A histidine, set in a loop, was the most distinctive residue of the site on the target, an HTH MarR-type domain-containing protein from Pseudomonadota. The binder was a 91-residue helical minibinder. All structures and binding effects described here came from computation, not measurement.

Target: MPEPREPQPPLKLIGHVHRGFQRMADQLLREQGFALGQLPVLMALKDGKPRSQAELARLAHVEQPSMAQLLARMERDGLVERVPDPEDGRSRLISLTTACRERMPKARGVMQALSAEALQGFSAEEVAVLGGLLSRLADSVDAMLERRLGD

Starting binder: DDDDDDDELLRRFFRGLSLLMFFEADDPISGEDYARLVAYARRLQRIARRNGRGSPEAHQAARAFEQFARRLNPEFRRAFASFFREFRRRR

Computed backbone of the complex, before any changes:
Amino acid sequence: MPEPREPQPPLKLIGHVHRGFQRMADQLLREQGFALGQLPVLMALKDGKPRSQAELARLAHVEQPSMAQLLARMERDGLVERVPDPEDGRSRLISLTTACRERMPKARGVMQALSAEALQGFSAEEVAVLGGLLSRLADSVDAMLERRLGD
Amino acid sequence: DDDDDDDELLRRFFRGLSLLMFFEADDPISGEDYARLVAYARRLQRIARRNGRGSPEAHQAARAFEQFARRLNPEFRRAFASFFREFRRRR
Repeated sequence: MPEPREPQPPLKLIGHVHRGFQRMADQLLREQGFALGQLPVLMALKDGKPRSQAELARLAHVEQPSMAQLLARMERDGLVERVPDPEDGRSRLISLTTACRERMPKARGVMQALSAEALQGFSAEEVAVLGGLLSRLADSVDAMLERRLGD
Repeated sequence: DDDDDDDELLRRFFRGLSLLMFFEADDPISGEDYARLVAYARRLQRIARRNGRGSPEAHQAARAFEQFARRLNPEFRRAFASFFREFRRRR
């Protein structure tokens, strides 16, 4: 077994891990038929309450023309459908399709399997120790940020 | 300009929050709670634009937003703290 080179600084390793995991997570999400920009819409609609295009634009922090384009793409892709507004028969609301609702838990499972795969060579004790150390580091960095950037 | 920077900050934050929710095994927050988070954030943004980020009104709105966020999933506390730190720093 090759001897490890000199240990890299922990913060460089954290950056490497974060970037690799983000890239893989984005790719797997796309393979499940979802895009990152859709997630705020999916979260707003996941409980089954239909919402207007204007409300979704507010919830996703985008302008209405951008939301109109996003929803048109999602409708073409079978993720959303337009339903009558029972309070105003002249307007339509947006709801998730049955296909979208069935696909979301599968996508979550694939993303969680990615996390489990990354940690599969670690014991439960090692994962707990790593989590504790990372939490302490995050607290330290948060305190540094408050002192240096909070002025 | 500052308004465009605030919109981008909010967009990045809520996109990232949505992504984190896909890594949770359980339902991390409801769609209604997500909508309430956004409402708090947009209220803070309006007040900061009107009265200034350092105004007492903006501080009060930020505290209300933070208090609501804290009652949700504790795993998100650091993301919210980071957001508020960056939001206050902008002028």

Replacements were made in the binder, and each variant was compared with its parent, the best design up to that point.

The first variant was Gly31→Ser/Arg85→Tyr. Gly31, in helix 2, had made a backbone hydrogen bond to target Asp47; Arg85, in helix 4, had paired with target Asp142 and Glu146 and touched Leu145. Together, the replacements left a stronger predicted binder, which became the parent. Ser31 kept the bond and added packing on target Ala44 and Asp47, while Tyr85 lay against Leu145 and Arg148. Added packing may have outweighed the lost salt bridges.

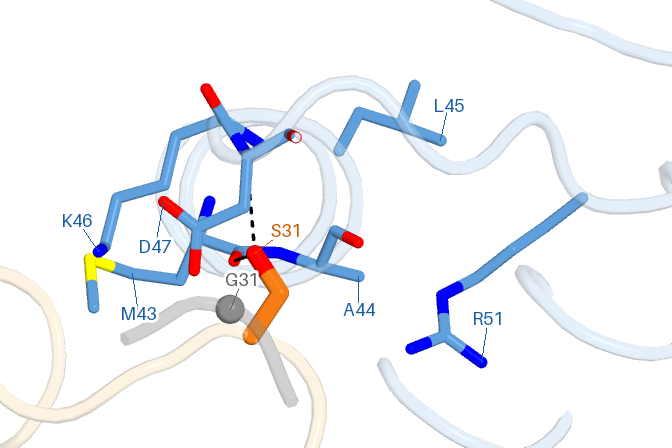
Gly31→Ser near target Ala44 and Asp47, with the old side chain gray, the new one orange and target residues blue. These views use one predicted model apiece and draw its polar contacts as dashes; only those that persist from model to model count as bonds in the text.

Arg15→Leu/Ser18→Leu/Ser31→Glu/Tyr85→Arg altered both those positions and two in helix 1, where Arg15 had touched target Gly37 and Pro40, and Ser18 Leu39. The model indicated that the target would be held far more weakly. No reliable complex emerged; glutamate beside target Asp47 was one plausible cause among several.

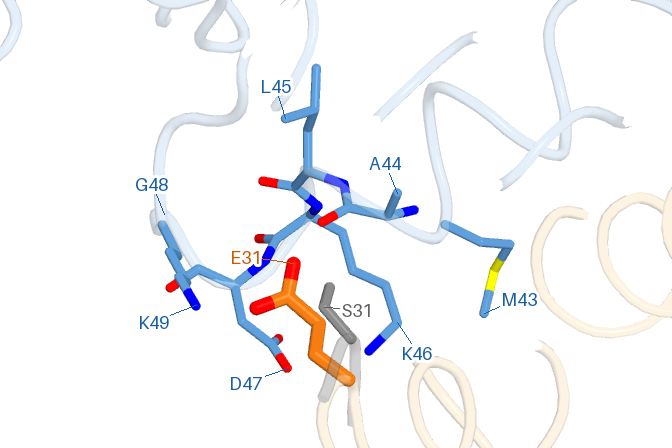
Ser31→Glu, laid onto the earlier design's pose, near target Ala44 and Asp47.

Ala81→Leu enlarged a helix 4 residue resting on target Asp142 and Leu145. According to the model, it likely had no effect on binding, and the parent was retained. Leucine additionally reached target Glu146, while binder Arg77 switched its salt bridge from Asp139 to Glu146, apparently an even exchange.

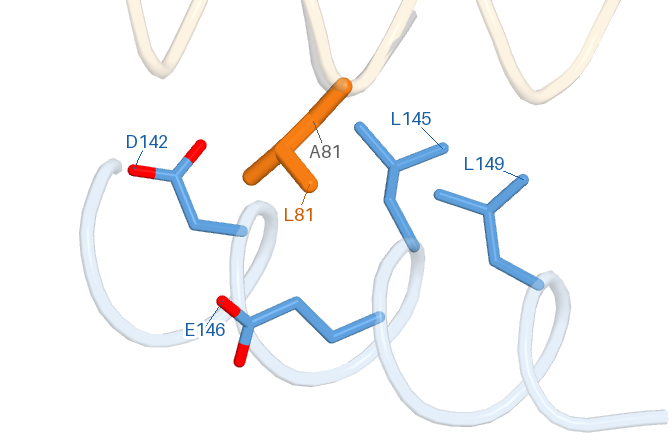
Ala81→Leu beside target Asp142, Leu145 and Glu146.

Val38→Ser/Tyr85→Asp removed a helix 2 valine lying on target Leu59 and the ring on Leu145 and Arg148. When assessed computationally, the variant performed like the parent, which was kept. Ser38 hydrogen-bonded to target His61 and the Leu59 backbone, whereas Asp85 made no lasting contact. Gain and loss may have cancelled, or neither position mattered greatly.

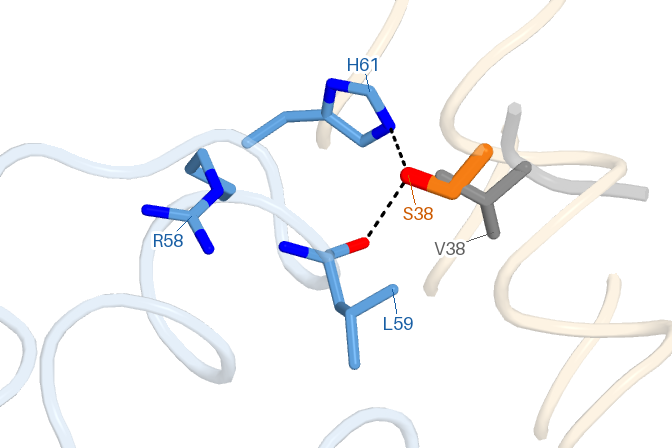
Val38→Ser beside target Leu59 and His61.

In Ala35→Gln/Arg88→Ser, the helix 2 alanine had only grazed target Arg51 and Leu59, and the helix 4 arginine had packed on Leu149 and bonded to its backbone. Interaction was predicted to be strongly disfavoured, and the parent stood. No placement was dependable; glutamine may have been crowded, or serine too short to reach Leu149.

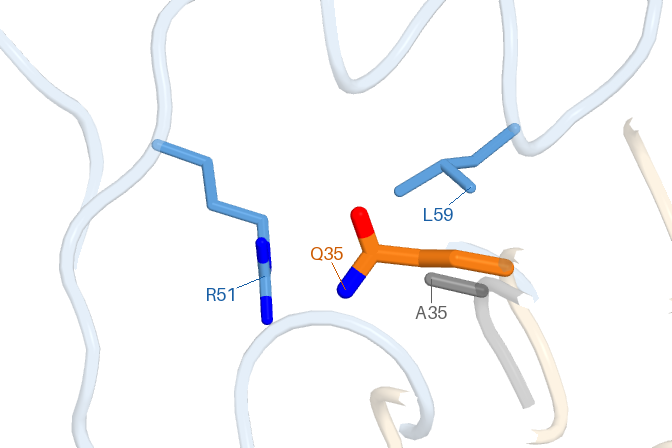
Ala35→Gln near target Arg51 and Leu59.

Arg11→Lys changed a helix 1 residue hydrogen-bonded to the backbone of target His61. The modelled complex was about as stable as before, and the replacement was not adopted. Lysine lost the bond but leaned on target Val62, suggesting that this bond was replaceable.

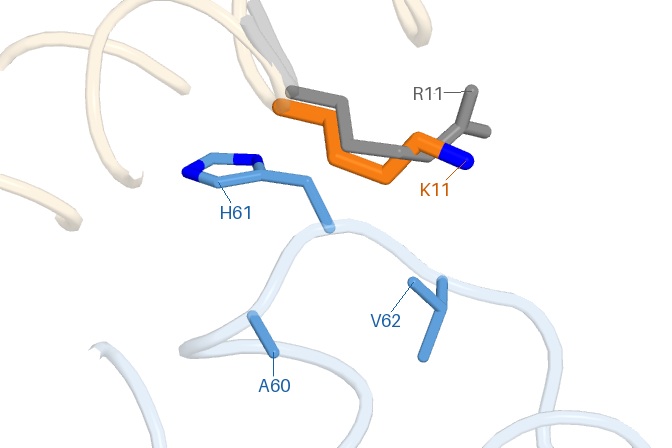
Arg11→Lys beside target His61 and Val62.

Tyr34→Leu/Arg78→His replaced a helix 2 ring on target Met43 and a helix 4 arginine that touched Ala138 and formed salt bridges with Asp139 and Asp142. It left a much weaker predicted binder and was discarded. Leu34 still met Met43, but His78 offered a hydrogen bond to Asp142 in place of the bridges. Contacts with target His61 and the backbone bond to Asp47 also disappeared. Losing either the charge or the ring could have loosened the interface.

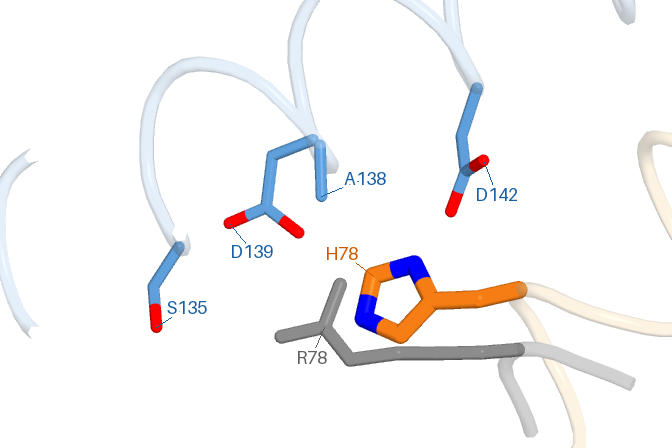
Arg78→His near target Asp139 and Asp142.

Glu32→Trp/Arg78→Met neutralised the same arginine and a helix 2 glutamate paired with target Lys49 and Arg51. Were it adopted, the target was expected to be held far more weakly, so the parent remained. The binder had no convincing position, plausibly because charge pairing was removed at two separate patches.

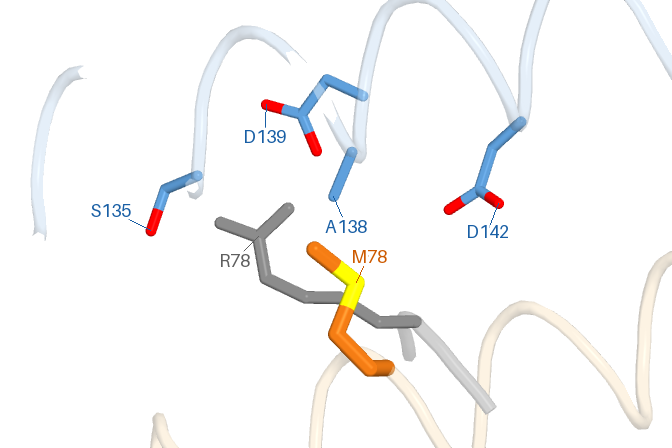
Arg78→Met near target Asp139 and Asp142.

Val38→Met/Arg78→Lys altered the contacts with target Leu59 and the two aspartates. By the model's account, it likely diminished binding greatly, and it was dropped. The complex was unresolved despite the conserved charge. Lysine may have lacked arginine's ability to span both carboxylates, although methionine could equally have crowded Leu59.

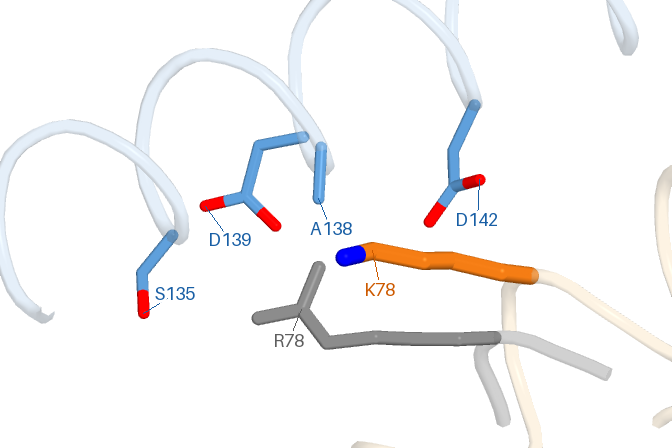
Arg78→Lys near target Asp139 and Asp142.

Ser31→Gln alone lengthened the residue tucked against target Ala44 and Asp47. On assessment, it fell far below the parent in predicted binding and was set aside. No credible arrangement was found. Since glutamine is uncharged, this close backbone approach probably lacked room for a long side chain.

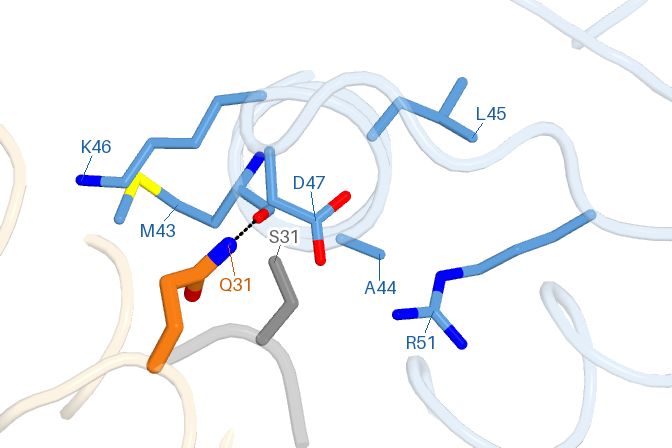
Ser31→Gln near target Ala44 and Asp47.

Ser18→Gly/Arg88→Lys changed the residues touching target Leu39 and Leu149, respectively. Under this variant, the modelled interaction was heavily disfavoured, and the parent was kept. The binder's placement was uncertain. Glycine may have destabilised helix 1, or lysine failed to reproduce arginine's backbone bond.

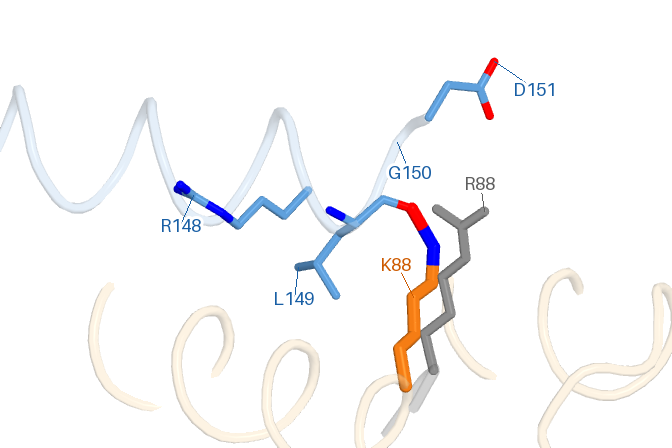
Arg88→Lys near target Arg148 and Leu149.

Ser31→Asp/Tyr85→Trp revisited the contacts with target Ala44 and Asp47, and with Leu145 and Arg148. With both acquired, the complex was predicted to be far less stable, and neither was retained. No trustworthy pose resulted. A carboxylate beside target Asp47 seemed a likely liability, though tryptophan's bulk was not excluded.

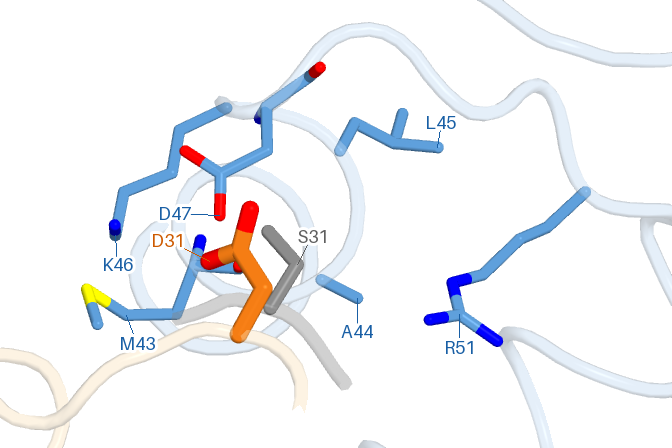
Ser31→Asp, laid onto the earlier design's pose, near target Ala44 and Asp47.

Leu19→Ile/Phe23→Tyr/Tyr34→Thr/Phe84→Met spanned helices 1, 2 and 4. Leu19 had touched target Leu39; Phe23, Arg108 and Met111; Tyr34, Met43; and Phe84, Leu149. The set left a far weaker computed binder and was rejected. Without a settled complex, disrupted hydrophobic packing could be suspected but not localised.

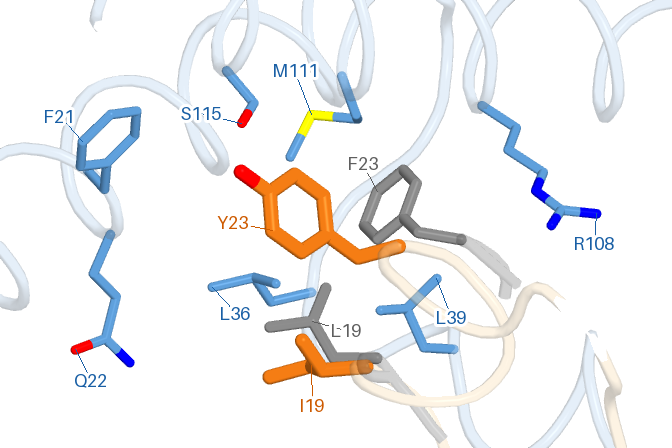
Phe23→Tyr and Leu19→Ile near target Leu36, Leu39, Arg108 and Met111.

Asp33→Ser changed a helix 2 residue with no persistent target contact. With it, the target was predicted to be held more tightly, and this variant became the parent. Serine made no steady contact either. Binder Leu19 gained packing on target Leu36 and Arg78 lost packing on Asp142, but these shifts did not clearly explain the improvement.

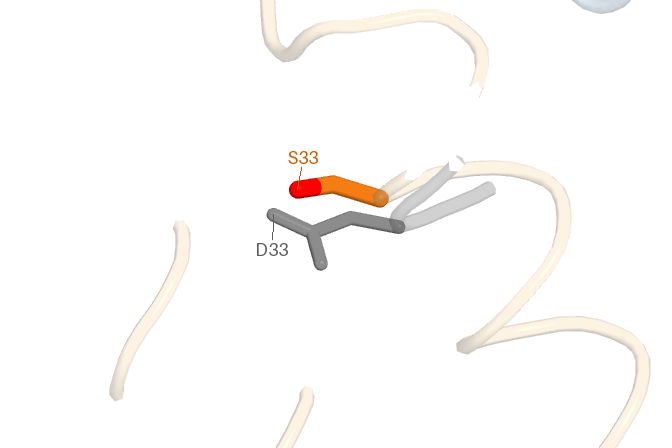
Asp33→Ser, with no target residue close enough to be drawn.

Leu19→Arg/Ser31→Gly replaced the leucine on target Leu36 and Leu39 and the serine on Ala44 and Asp47. The model suggested sharply diminished binding, so the parent stayed. No reliable pose was obtained. Glycine had been accommodated in the starting design, making a charge among target leucines the likelier cause.

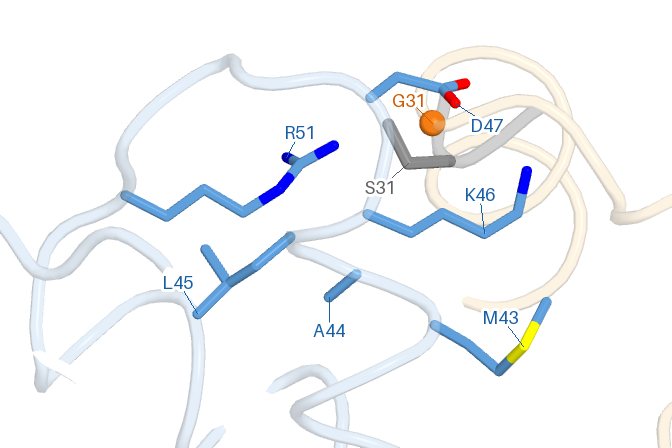
Ser31→Gly, laid onto the earlier design's pose, near target Ala44 and Asp47.

In Phe14→Ile/Tyr34→Phe, the old helix 1 phenylalanine had rested on target His61 and the tyrosine on Met43. Assessed in the model, the variant outperformed the parent and succeeded it. Ile14 packed on target Pro40, Leu59 and Ala60, and Phe34 on Pro40, Met43 and Ala44, while binder Asp7 hydrogen-bonded to His61. Fuller coverage of this nonpolar patch probably helped, though neither replacement was tested alone.

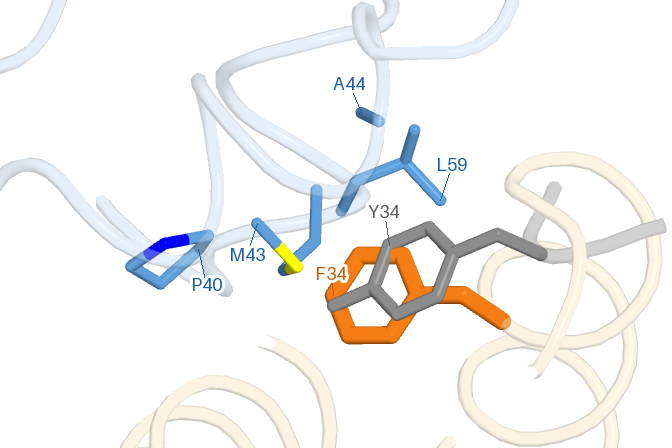
Tyr34→Phe beside target Pro40, Met43 and Ala44.

Val38→Ile slightly enlarged the residue on target Leu59. The predicted interaction was essentially unaffected, and valine was kept. Isoleucine touched the same leucine, so its extra carbon apparently added little, despite new contacts from binder Phe23 to target Gln112 and Tyr85 to Leu149.

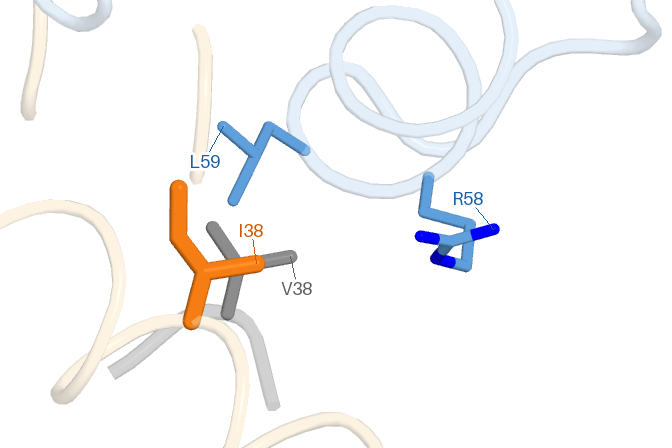
Val38→Ile beside target Arg58 and Leu59.

Glu32→Asp/Gln60→Glu/Ala81→Leu/Phe84→Trp involved helices 2 to 4. Glu32 had paired with target Arg51, Gln60 had no steady partner, Ala81 had skimmed Leu145 and Leu149, and Phe84 had packed on Leu149. With these replacements, the modelled complex was more stable, and they were adopted. Asp32 bridged both target Lys49 and Arg51, Leu81 packed on Asp142 and Glu146, Trp84 stayed on Leu149, and Glu60 remained unengaged. Better charge pairing or packing may have contributed, although Leu81 alone had been neutral in an earlier parent.

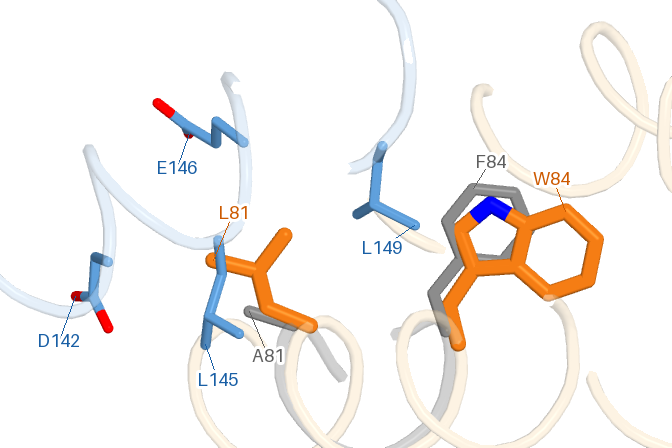
Ala81→Leu and Phe84→Trp near target Asp142, Glu146 and Leu149.

This last variant was the best overall, with a confidently modelled interface and far better predicted binding than the start. It carried Phe14→Ile/Gly31→Ser/Glu32→Asp/Asp33→Ser/Tyr34→Phe/Gln60→Glu/Ala81→Leu/Phe84→Trp/Arg85→Tyr.

Final binder: DDDDDDDELLRRFIRGLSLLMFFEADDPISSDSFARLVAYARRLQRIARRNGRGSPEAHEAARAFEQFARRLNPEFRRAFLSFWYEFRRRR

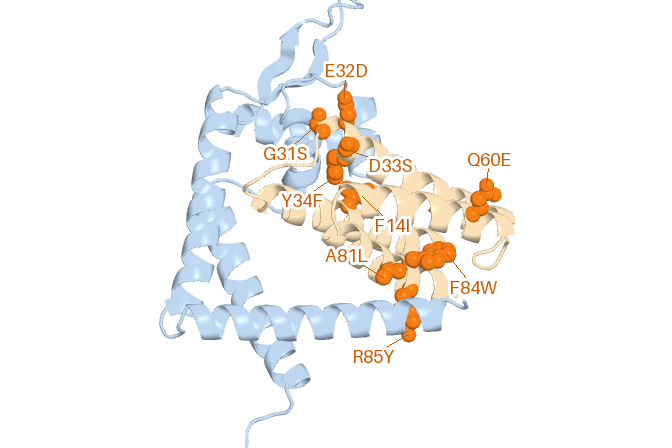
The whole final complex, with the target pale blue, the binder pale orange and side chains differing from the start as orange spheres.

Overall, the predictions favoured nonpolar coverage of target Leu39, Pro40, Met43 and Leu59, supplied by binder Ile14, Leu19, Phe22, Phe34 and Val38, with Phe23 on target Met111 and Asp7 and Arg11 at target His61. They favoured a small, uncharged serine at binder position 31 beside target Asp47, an acid at 32 facing Lys49 and Arg51, and arginine at 78 facing Asp139 and Asp142. Aromatic residues at 84 and 85, together with Arg88, covered target Leu145, Arg148 and Leu149. Some variation was tolerated at binder positions 11, 38, 81 and 85.

The clearest thing to avoid was a long side chain at binder position 31. Acids there, a charge at 19, loss of the ring at 34, and replacement of Arg78 or Arg88 also accompanied large predicted losses, but only in combination with other changes, so their individual costs remained uncertain.